Scientist: A phenylalanine juts from a helix of our target, a DUF2478 domain-containing protein from Sphaerochaeta.

The target sequence is: MCCKGSSVQASITFYAAERDQGKTTSLFPLIQQLAIQKKRVCGVLALANPEKTVYRLKDLFSQEERLALCEQPIGQGKRIGRFYLDEQAFDWANAQIIRNLEYSQVAIFDEIGRLEIAGEGLARSFRKALDTPGLQVFATVRIPFIEAVLNSFSIPKERVEIKYVGYKE

The starting nanobody is: QLQLVETGGGLVKPGGSLRLSCVVSGFKVSDDIIAWVRQAPGKELEWVSSIESSDGDIYYEDSVKGRFTISTDNAKNTLYLQMSSLKPEDTAVYYCARFDEDKFSFDYWGQGTQVTVSS

Co-folded model of the target and the binder:
């Protein structure tokens, strides 16, 4: 059968959304398709409470969660916008993803944006995933950040399939 | 006891229409994400459409968009798939299934109903 050669880079799909579209909701069709196909999936989702005052990172491989962003102080007091950021949650998420890349057919990154453009957040695991031969990488990216993400991770535009989400039929 | 029961399948000519029903018991269609999934002969399972009626979020696989309509009747605790402009490639067993967001998997399935699109 067709062999995935070592020179084949990860395939990359961006789900590009406007700022007010639910990022995790835009991934639900993909996740349901992958669940049906019984694909081995790693990556993380960014899950918010209804008030969007708390975000948890959920590891798709283990189903474990960590509090990552909160409007109240957490972690070492580092801030981004109105949130306090727990760097240990991102360290954990990066480690989980990197450890499981070789066992996965798909990696999902829920929100690659301002943190990752600055080399923080999920940047370490995202970079590693992009360099994993045979892997399918899916990421949600806000439309204004597409070019900055491509530049920050040195991704040629022709390498990425961009699907614009948020349409209601 | 959680159950999903599909009905409404049958033989139809290309271009025809069918409405599938999925009667749910043991949980409310309004509280969960319910999907239609199909399996054509000799093929893998394929996700078709999903609805979360509480939020009104509806999703379709690209090949059925514009031809199929998912809906619910919460009073009857029933999920529907209205299929129109049917094509031979829509021939499959159609299942309804509940998606578990916590485990990202389908945990309860119906027995399926056969749809055959043929001259």
């Amino acid at each position: 059968m067709c062999c995935k050669g070592s020179s084949v880079q990860a395939s990359i799909t961006f789900y590009a959304a406007e700022r007010d579209q639910g990022k995790t909701t835009s991934l639900f069709p993909l996740i349901q398709q992958l669940a049906i196909q019984k694909k081995r999936v790693c990556g993380v989702l960014a899950l918010a409470n209804p008030e969007k005052t708390v975000y948890r990172l959920k590891d798709l491989f283990s189903q474990e969660e960590r509090l990552a962003l909160c409007e109240q102080p957490i972690g070492q007091g580092k801030r981004i916008g109105r949130f306090y950021l727990d760097e240990q949650a991102f360290d954990w998420a990066n480690a989980q993803i990197i450890r499981n890349l070789e066992y996965s057919q798909v990696a999902i990154f829920d929100e690659i944006g301002r943190l990752e453009i600055a080399g923080e957040g999920l940047a370490r695991s995202f970079r590693k995933a992009l360099d994993t031969p045979g892997l399918q990488v899916f990421a949600t990216v806000r439309i204004p950040f597409i070019e900055a993400v491509l530049n920050s991770f040195s991704i040629p535009k022709e390498r990425v399939e961009i699907k614009y989400v948020g349409y209601k039929e | 006891q959680l159950q999903l029961v599909e009905t409404g399948g049958g033989l139809v000519k290309p271009g025809g229409s069918l409405r599938l029903s999925c009667v749910v018991s043991g949980f409310k269609v309004s509280d969960d994400i319910i999907a239609w999934v199909r399996q054509a002969p000799g093929k893998e399972l394929e996700w078709v459409s999903s609805i979360e009626s509480s939020d009104g979020d509806i999703y379709y696989e690209d090949s059925v968009k514009g031809r199929f309509t998912i809906s619910t009747d919460n009073a009857k605790n029933t999920l529907y798939l209205q299929m129109s402009s049917l094509k031979p490639e829509d021939t499959a067993v159609y299942y309804c299934a509940r998606f578990d967001e916590d485990k990202f998997s389908f945990d309860y399935w119906g027995q399926g109903t056969q749809v055959t699109v043929s001259s």

How do they meet?

Colleague: That is target Phe28, touched by binder Ile33 and Glu101, in sequential rather than antibody numbering. Nearby, binder Trp47 and Ser50 hydrogen-bond to target Gln32, and hydrophobic framework residues cover target Ile36. All structures and binding outcomes here are computed, with no experiment behind them.

Scientist: Call the best design so far the template. Binder Ile33 and Glu101 touch target Phe28, Ser50 bonds to target Gln32, and Tyr59 covers target Thr25 and Pro29. Does leucine in place of Ile33, with aspartate for Ser50, valine for Tyr59 and tyrosine for Glu101, weaken binding?

Colleague: Yes, predicted binding falls sharply, and no reliable pose emerges. Losing the serine's hydrogen bond may contribute, but these substitutions cannot be separated.

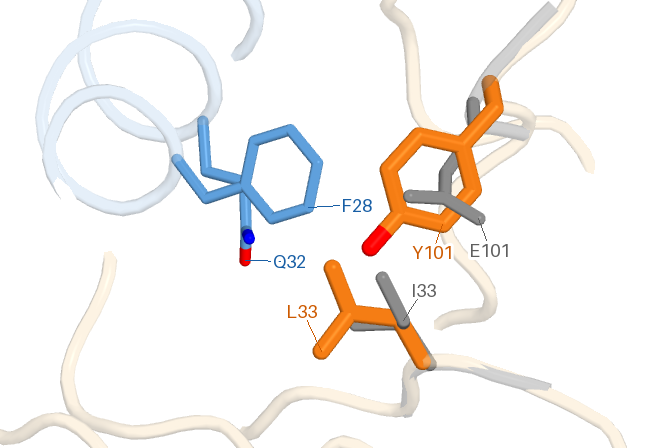
Tyrosine for Glu101 and leucine for Ile33, overlaid on the earlier pose, with old side chains gray, new ones orange, and target Phe28 and Gln32 blue. Only one of the repeated predictions is pictured each time, with dashes for its possible hydrogen bonds; a bond that most other predictions lack is treated as absent in the text.

Scientist: In CDR3, Phe104 contacts target Ile31, Leu45, Lys58 and Leu60, while Ser105 grazes target Ala35. Is the effect of leucine in place of Phe104, with arginine for Ser105, positive, negative or null?

Colleague: Positive, by prediction, so this becomes the template. Leucine keeps target Ile31 and Lys58, and arginine only grazes Ala35. A smaller hydrophobic residue may fit more comfortably, but the contacts don't explain the gain.

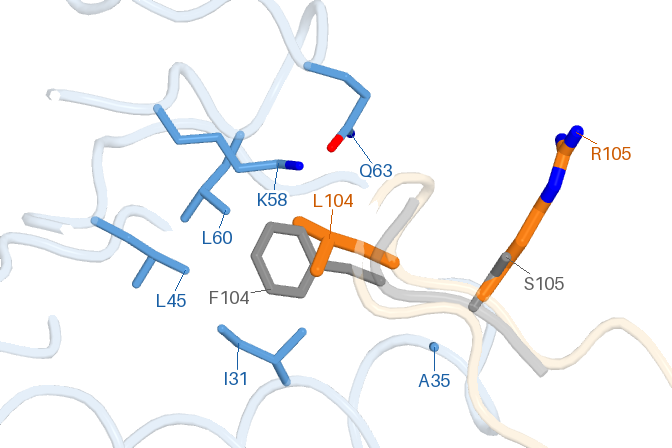
Leucine for Phe104 and arginine for Ser105, near target Ile31, Ala35, Leu45, Lys58 and Leu60.

Scientist: Asp55 in CDR2 brushes target Thr25. Does glycine in its place improve binding?

Colleague: No, it's predicted to be roughly neutral, and the template stays. Glycine makes no lasting contact, suggesting the aspartate's light touch matters little.

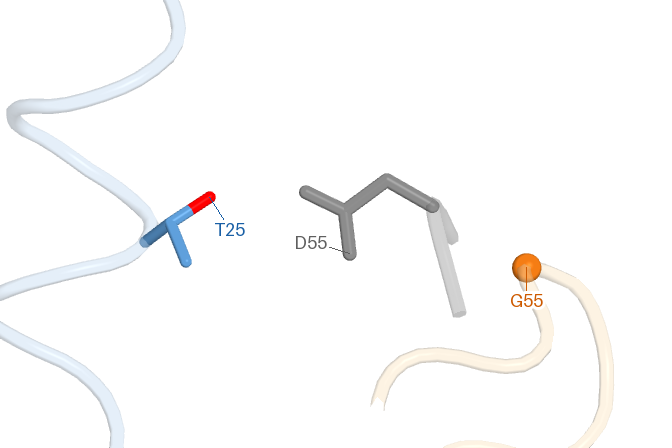
Glycine in place of Asp55, near target Thr25.

Scientist: Ser50 bonds to target Gln32, Glu101 now skims target Phe28 and Lys58, Leu104 meets target Ile31 and Lys58, and Arg105 grazes target Ala35. Say whether proline in place of Ser50, phenylalanine for both Glu101 and Leu104, and methionine for Arg105 raise binding.

Colleague: They don't; they greatly lower predicted binding, leaving no dependable pose. Proline lacks serine's hydroxyl and may distort the strand, though this step doesn't isolate it.

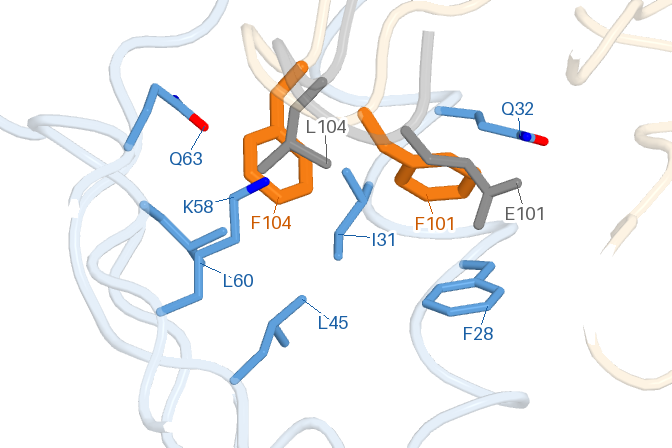
Phenylalanine for Leu104 and Glu101, near target Phe28, Ile31, Lys58 and Leu60.

Scientist: Phe106 in CDR3 lies against target Gln32, Ala35 and Ile36. Could valine in its place, with tyrosine for Gln32's partner Ser50, cost the binder some grip?

Colleague: Yes, the modelled grip loosens drastically, and the binder's placement becomes uncertain. Tyrosine may crowd the glutamine, while valine may leave a hollow against the helix.

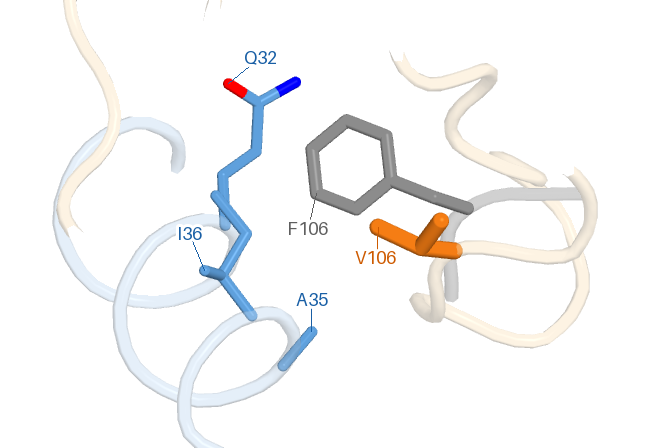
Valine in place of Phe106, near target Gln32, Ala35 and Ile36.

Scientist: In this template, Ile33 of CDR1 only brushes target Gln32. How would you categorise tryptophan in place of Ile33?

Colleague: Affinity-enhancing in the prediction, and it joins the template. Tryptophan rests on target Thr25 and Phe28, while binder Asp57 gains Thr25 and binder Phe99 gains Phe28. The broad ring probably fills space that isoleucine cannot reach.

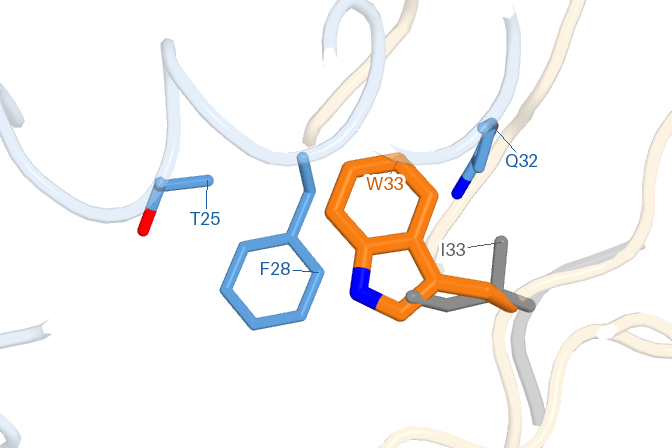
Tryptophan in place of Ile33, near target Thr25, Phe28 and Gln32.

Scientist: Ser50 still bonds to target Gln32, and Glu101 leans on target Phe28. Does glutamate in place of Ser50, with aspartate for Glu101, weaken binding?

Colleague: Yes, the predicted loss is large. Glutamate touches Gln32 without the hydrogen bond, and aspartate only skims target Phe28 and Lys58. Binder Trp33 and Asp57 lose target Thr25. Binder Asp102 gains a salt bridge to Lys58 but approaches the like-charged target Glu65. Lost bonding and packing plausibly outweigh that bridge.

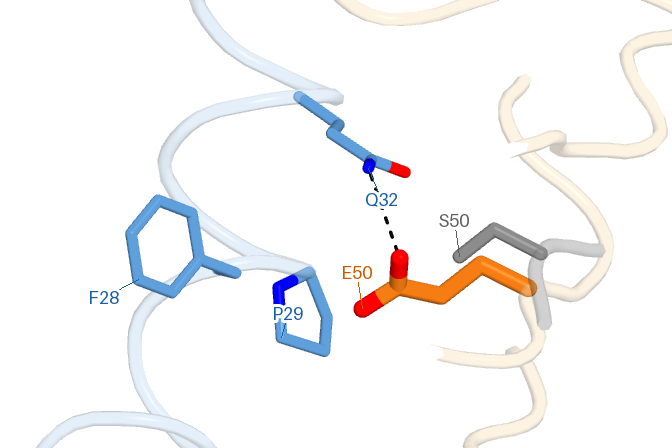
Glutamate in place of Ser50, near target Phe28, Pro29 and Gln32.

Scientist: Tyr59 in CDR2 covers target Ser26 and Pro29, and Lys103 in CDR3 grazes target Gln63. Is the effect of alanine in place of Tyr59, with serine for Lys103, positive, negative or null?

Colleague: Essentially null, as computed, so neither is kept. Alanine retains Pro29, and serine still grazes Gln63. Binder Trp33 also reaches Pro29, perhaps compensating for the missing ring.

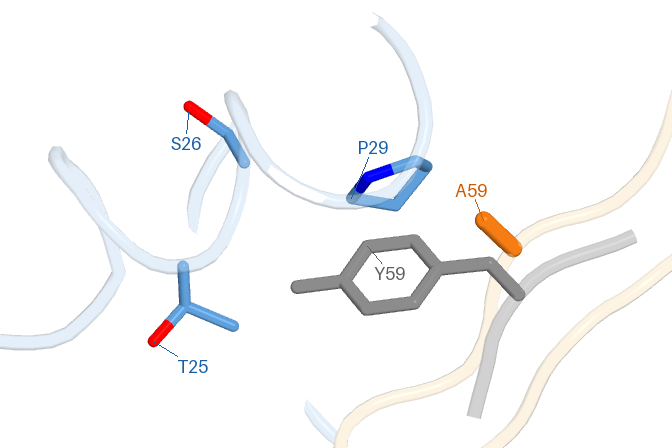
Alanine in place of Tyr59, near target Thr25, Ser26 and Pro29.

Scientist: Does lysine in place of Glu101, the CDR3 residue leaning on target Phe28, improve binding?

Colleague: No, it makes predicted binding worse. Lysine leaves Phe28 and merely brushes target Lys58, while binder Trp33 and Asp57 lose target Thr25. With the surrounding loop unchanged, repulsion between the lysines may shift the binder.

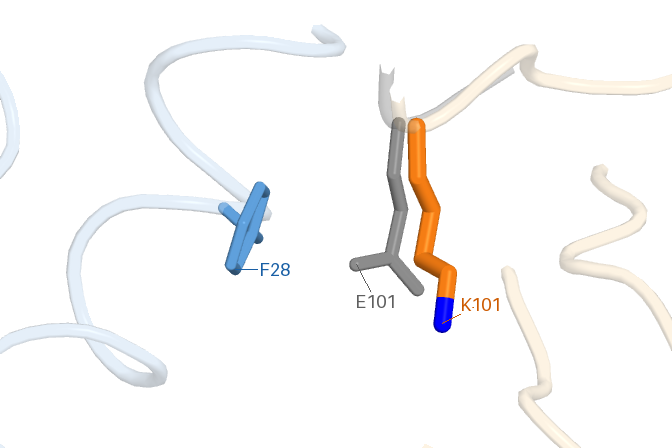
Lysine in place of Glu101, near target Phe28.

Scientist: Phe99 in CDR3 sits against target Phe28 and Gln32. Say whether tyrosine in its place raises binding.

Colleague: It doesn't; modelled binding drops. Tyrosine keeps Gln32 but loses Phe28, and binder contacts with target Thr25 and Ser26 slip away. The added hydroxyl probably suits this snug spot poorly.

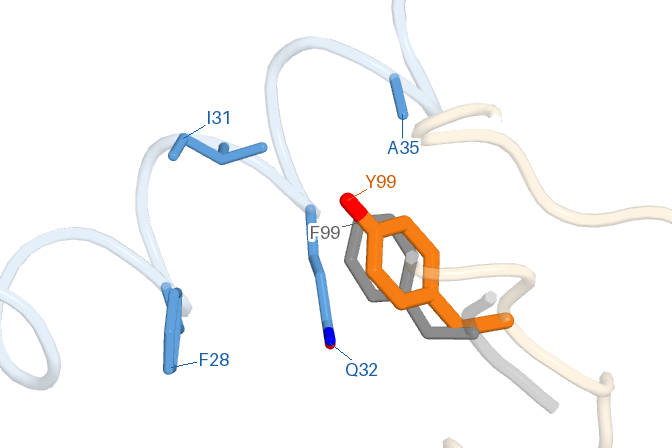
Tyrosine in place of Phe99, near target Phe28, Ile31, Gln32 and Ala35.

Scientist: Trp33, Phe99 and Phe106 line the target helix from Thr25 to Ile36, and Asp102 has a backbone hydrogen bond with target Lys58. Could valine in place of Trp33, methionine for Phe99, phenylalanine for Asp102 and glycine for Phe106 cost some grip?

Colleague: Yes, the predicted grip loosens severely, with no trustworthy pose. Stripping those rings from the helix probably removes much of the packing, though no single substitution can be blamed.

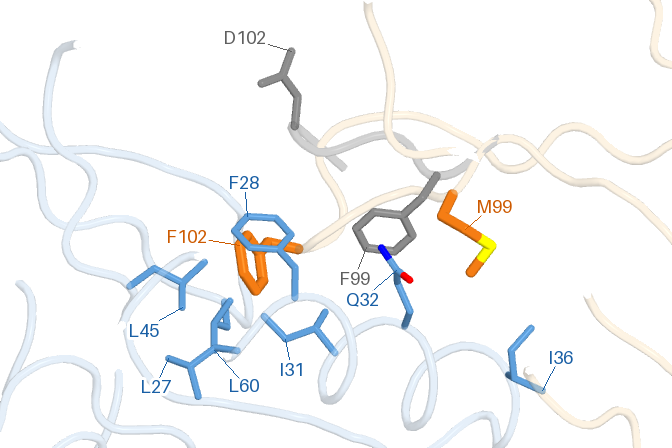
Phenylalanine for Asp102 and methionine for Phe99, overlaid on the earlier pose, near target Phe28, Ile31, Gln32 and Leu60.

Scientist: Ser53 in CDR2 has no stable target contact. How would you categorise glutamate in its place?

Colleague: Affinity-neutral by prediction, and not carried forward. Glutamate finds no partner either, presumably facing solvent.

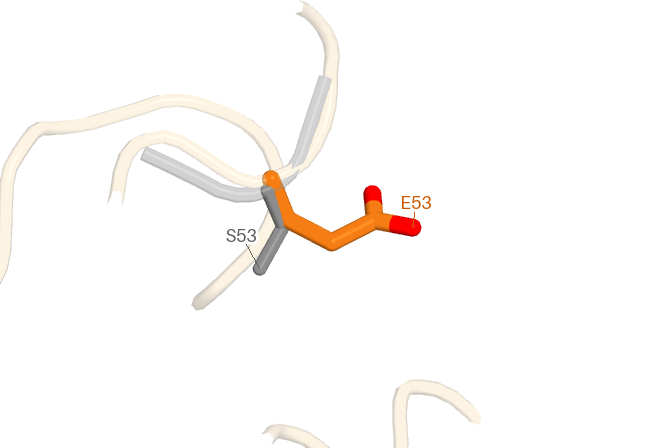
Glutamate in place of Ser53, with no target residue close enough to draw.

Scientist: Asp57 in CDR2 touches target Thr25, and Phe99 meets target Phe28 and Gln32. Does isoleucine in place of Asp57, with tyrosine for Phe99, weaken binding?

Colleague: Yes, it's predicted to. Isoleucine doesn't hold Thr25, and tyrosine again loses Phe28. The tyrosine alone could account for this, so isoleucine's role is unclear.

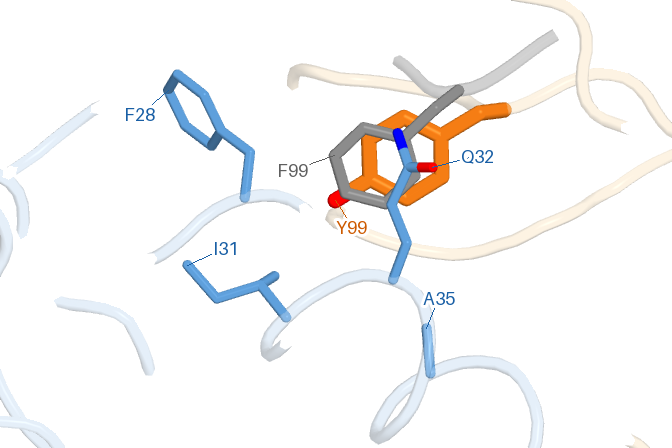
Tyrosine in place of Phe99, beside target Phe28, Ile31, Gln32 and Ala35.

Scientist: Gly56 and Asp100 make no lasting contact, Glu101 leans on target Phe28, and Lys103 grazes target Gln63. Is the effect of arginine in place of Gly56, serine for Asp100, lysine for Glu101 and threonine for Lys103 positive, negative or null?

Colleague: Positive in the prediction, making this the template. Arginine and serine find no steady partner, lysine skims target Phe28 and Lys58, threonine grazes Gln63, and binder Leu104 loses target Ile31. These contacts don't explain the gain. Since Lys101 alone fares worse, its effect may depend on its neighbours, or the other substitutions may outweigh it.

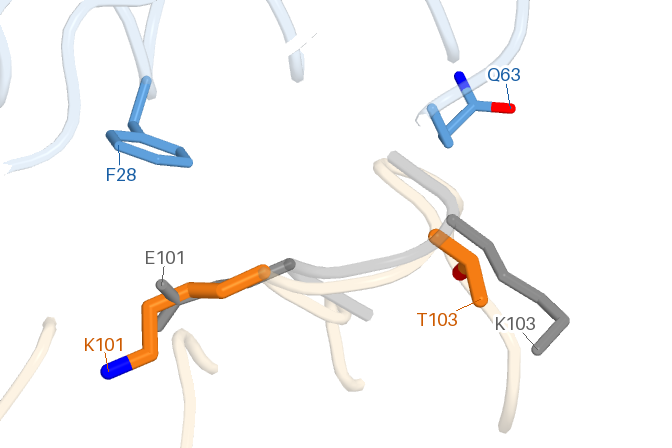
Lysine for Glu101 and threonine for Lys103, near target Phe28 and Gln63.

Scientist: Binder Lys28 and Asp32 lack stable contacts, Trp33 rests on target Thr25 and Phe28, and Lys101 skims target Phe28 and Lys58. Does alanine in place of Lys28, with histidine for Asp32, asparagine for Trp33 and arginine for Lys101, improve binding?

Colleague: No, computed binding worsens. Asparagine only brushes target Phe28 and Gln32. Binder Arg101 and Glu52 reach Phe28, Asp55 hydrogen-bonds to target Thr25, and Asp57 trades Thr25 for a salt bridge with target Lys168. These additions apparently cannot replace the tryptophan's broad surface.

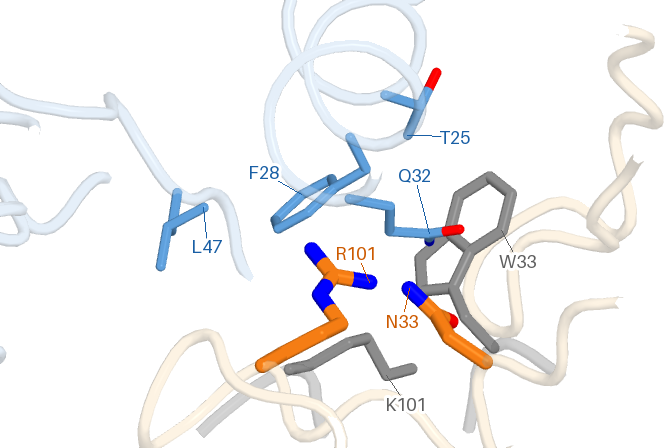
Asparagine for Trp33 and arginine for Lys101, near target Thr25, Phe28, Gln32 and Leu47.

Scientist: Which design comes out best overall?

Colleague: The one carrying Trp33, Arg56, Ser100, Lys101, Thr103, Leu104 and Arg105. It is predicted to bind far better than the start, with a confidently modelled interface.

Its sequence is: QLQLVETGGGLVKPGGSLRLSCVVSGFKVSDDWIAWVRQAPGKELEWVSSIESSDRDIYYEDSVKGRFTISTDNAKNTLYLQMSSLKPEDTAVYYCARFSKDTLRFDYWGQGTQVTVSS

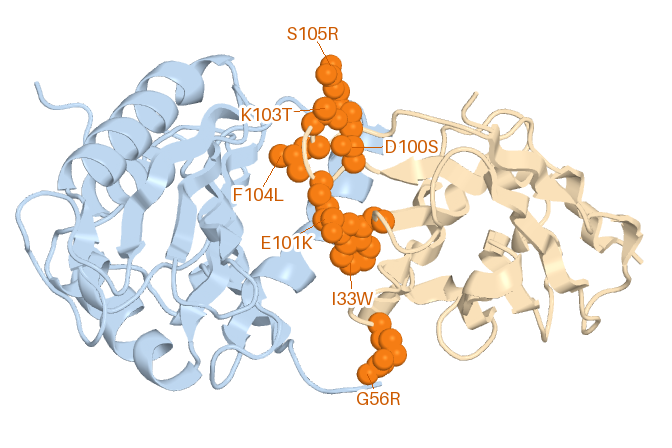
The final complex, with the target pale blue, the binder pale orange, and side chains differing from the start as orange spheres.

Scientist: So what does this target want from a binder?

Colleague: The predictions favor aromatic rings along its helix: Trp33 over target Thr25 and Phe28, Phe99 against target Phe28, Ile31 and Gln32, and Phe106 beside target Ala35 and Ile36, with framework Val37 and Trp109 also covering Ile36. They favor keeping Trp47 and a small Ser50 hydrogen-bonded to target Gln32, Asp102's backbone bond with target Lys58, and a hydrophobic Leu104 nearby.

Binder positions 53 and 55 look tolerant, while charge at 101 needs judging in context. Avoid a hydroxyl on Phe99. Shrinking Trp33 or Phe106, or replacing Ser50, also looks unfavorable, although those warnings rest largely on combined substitutions.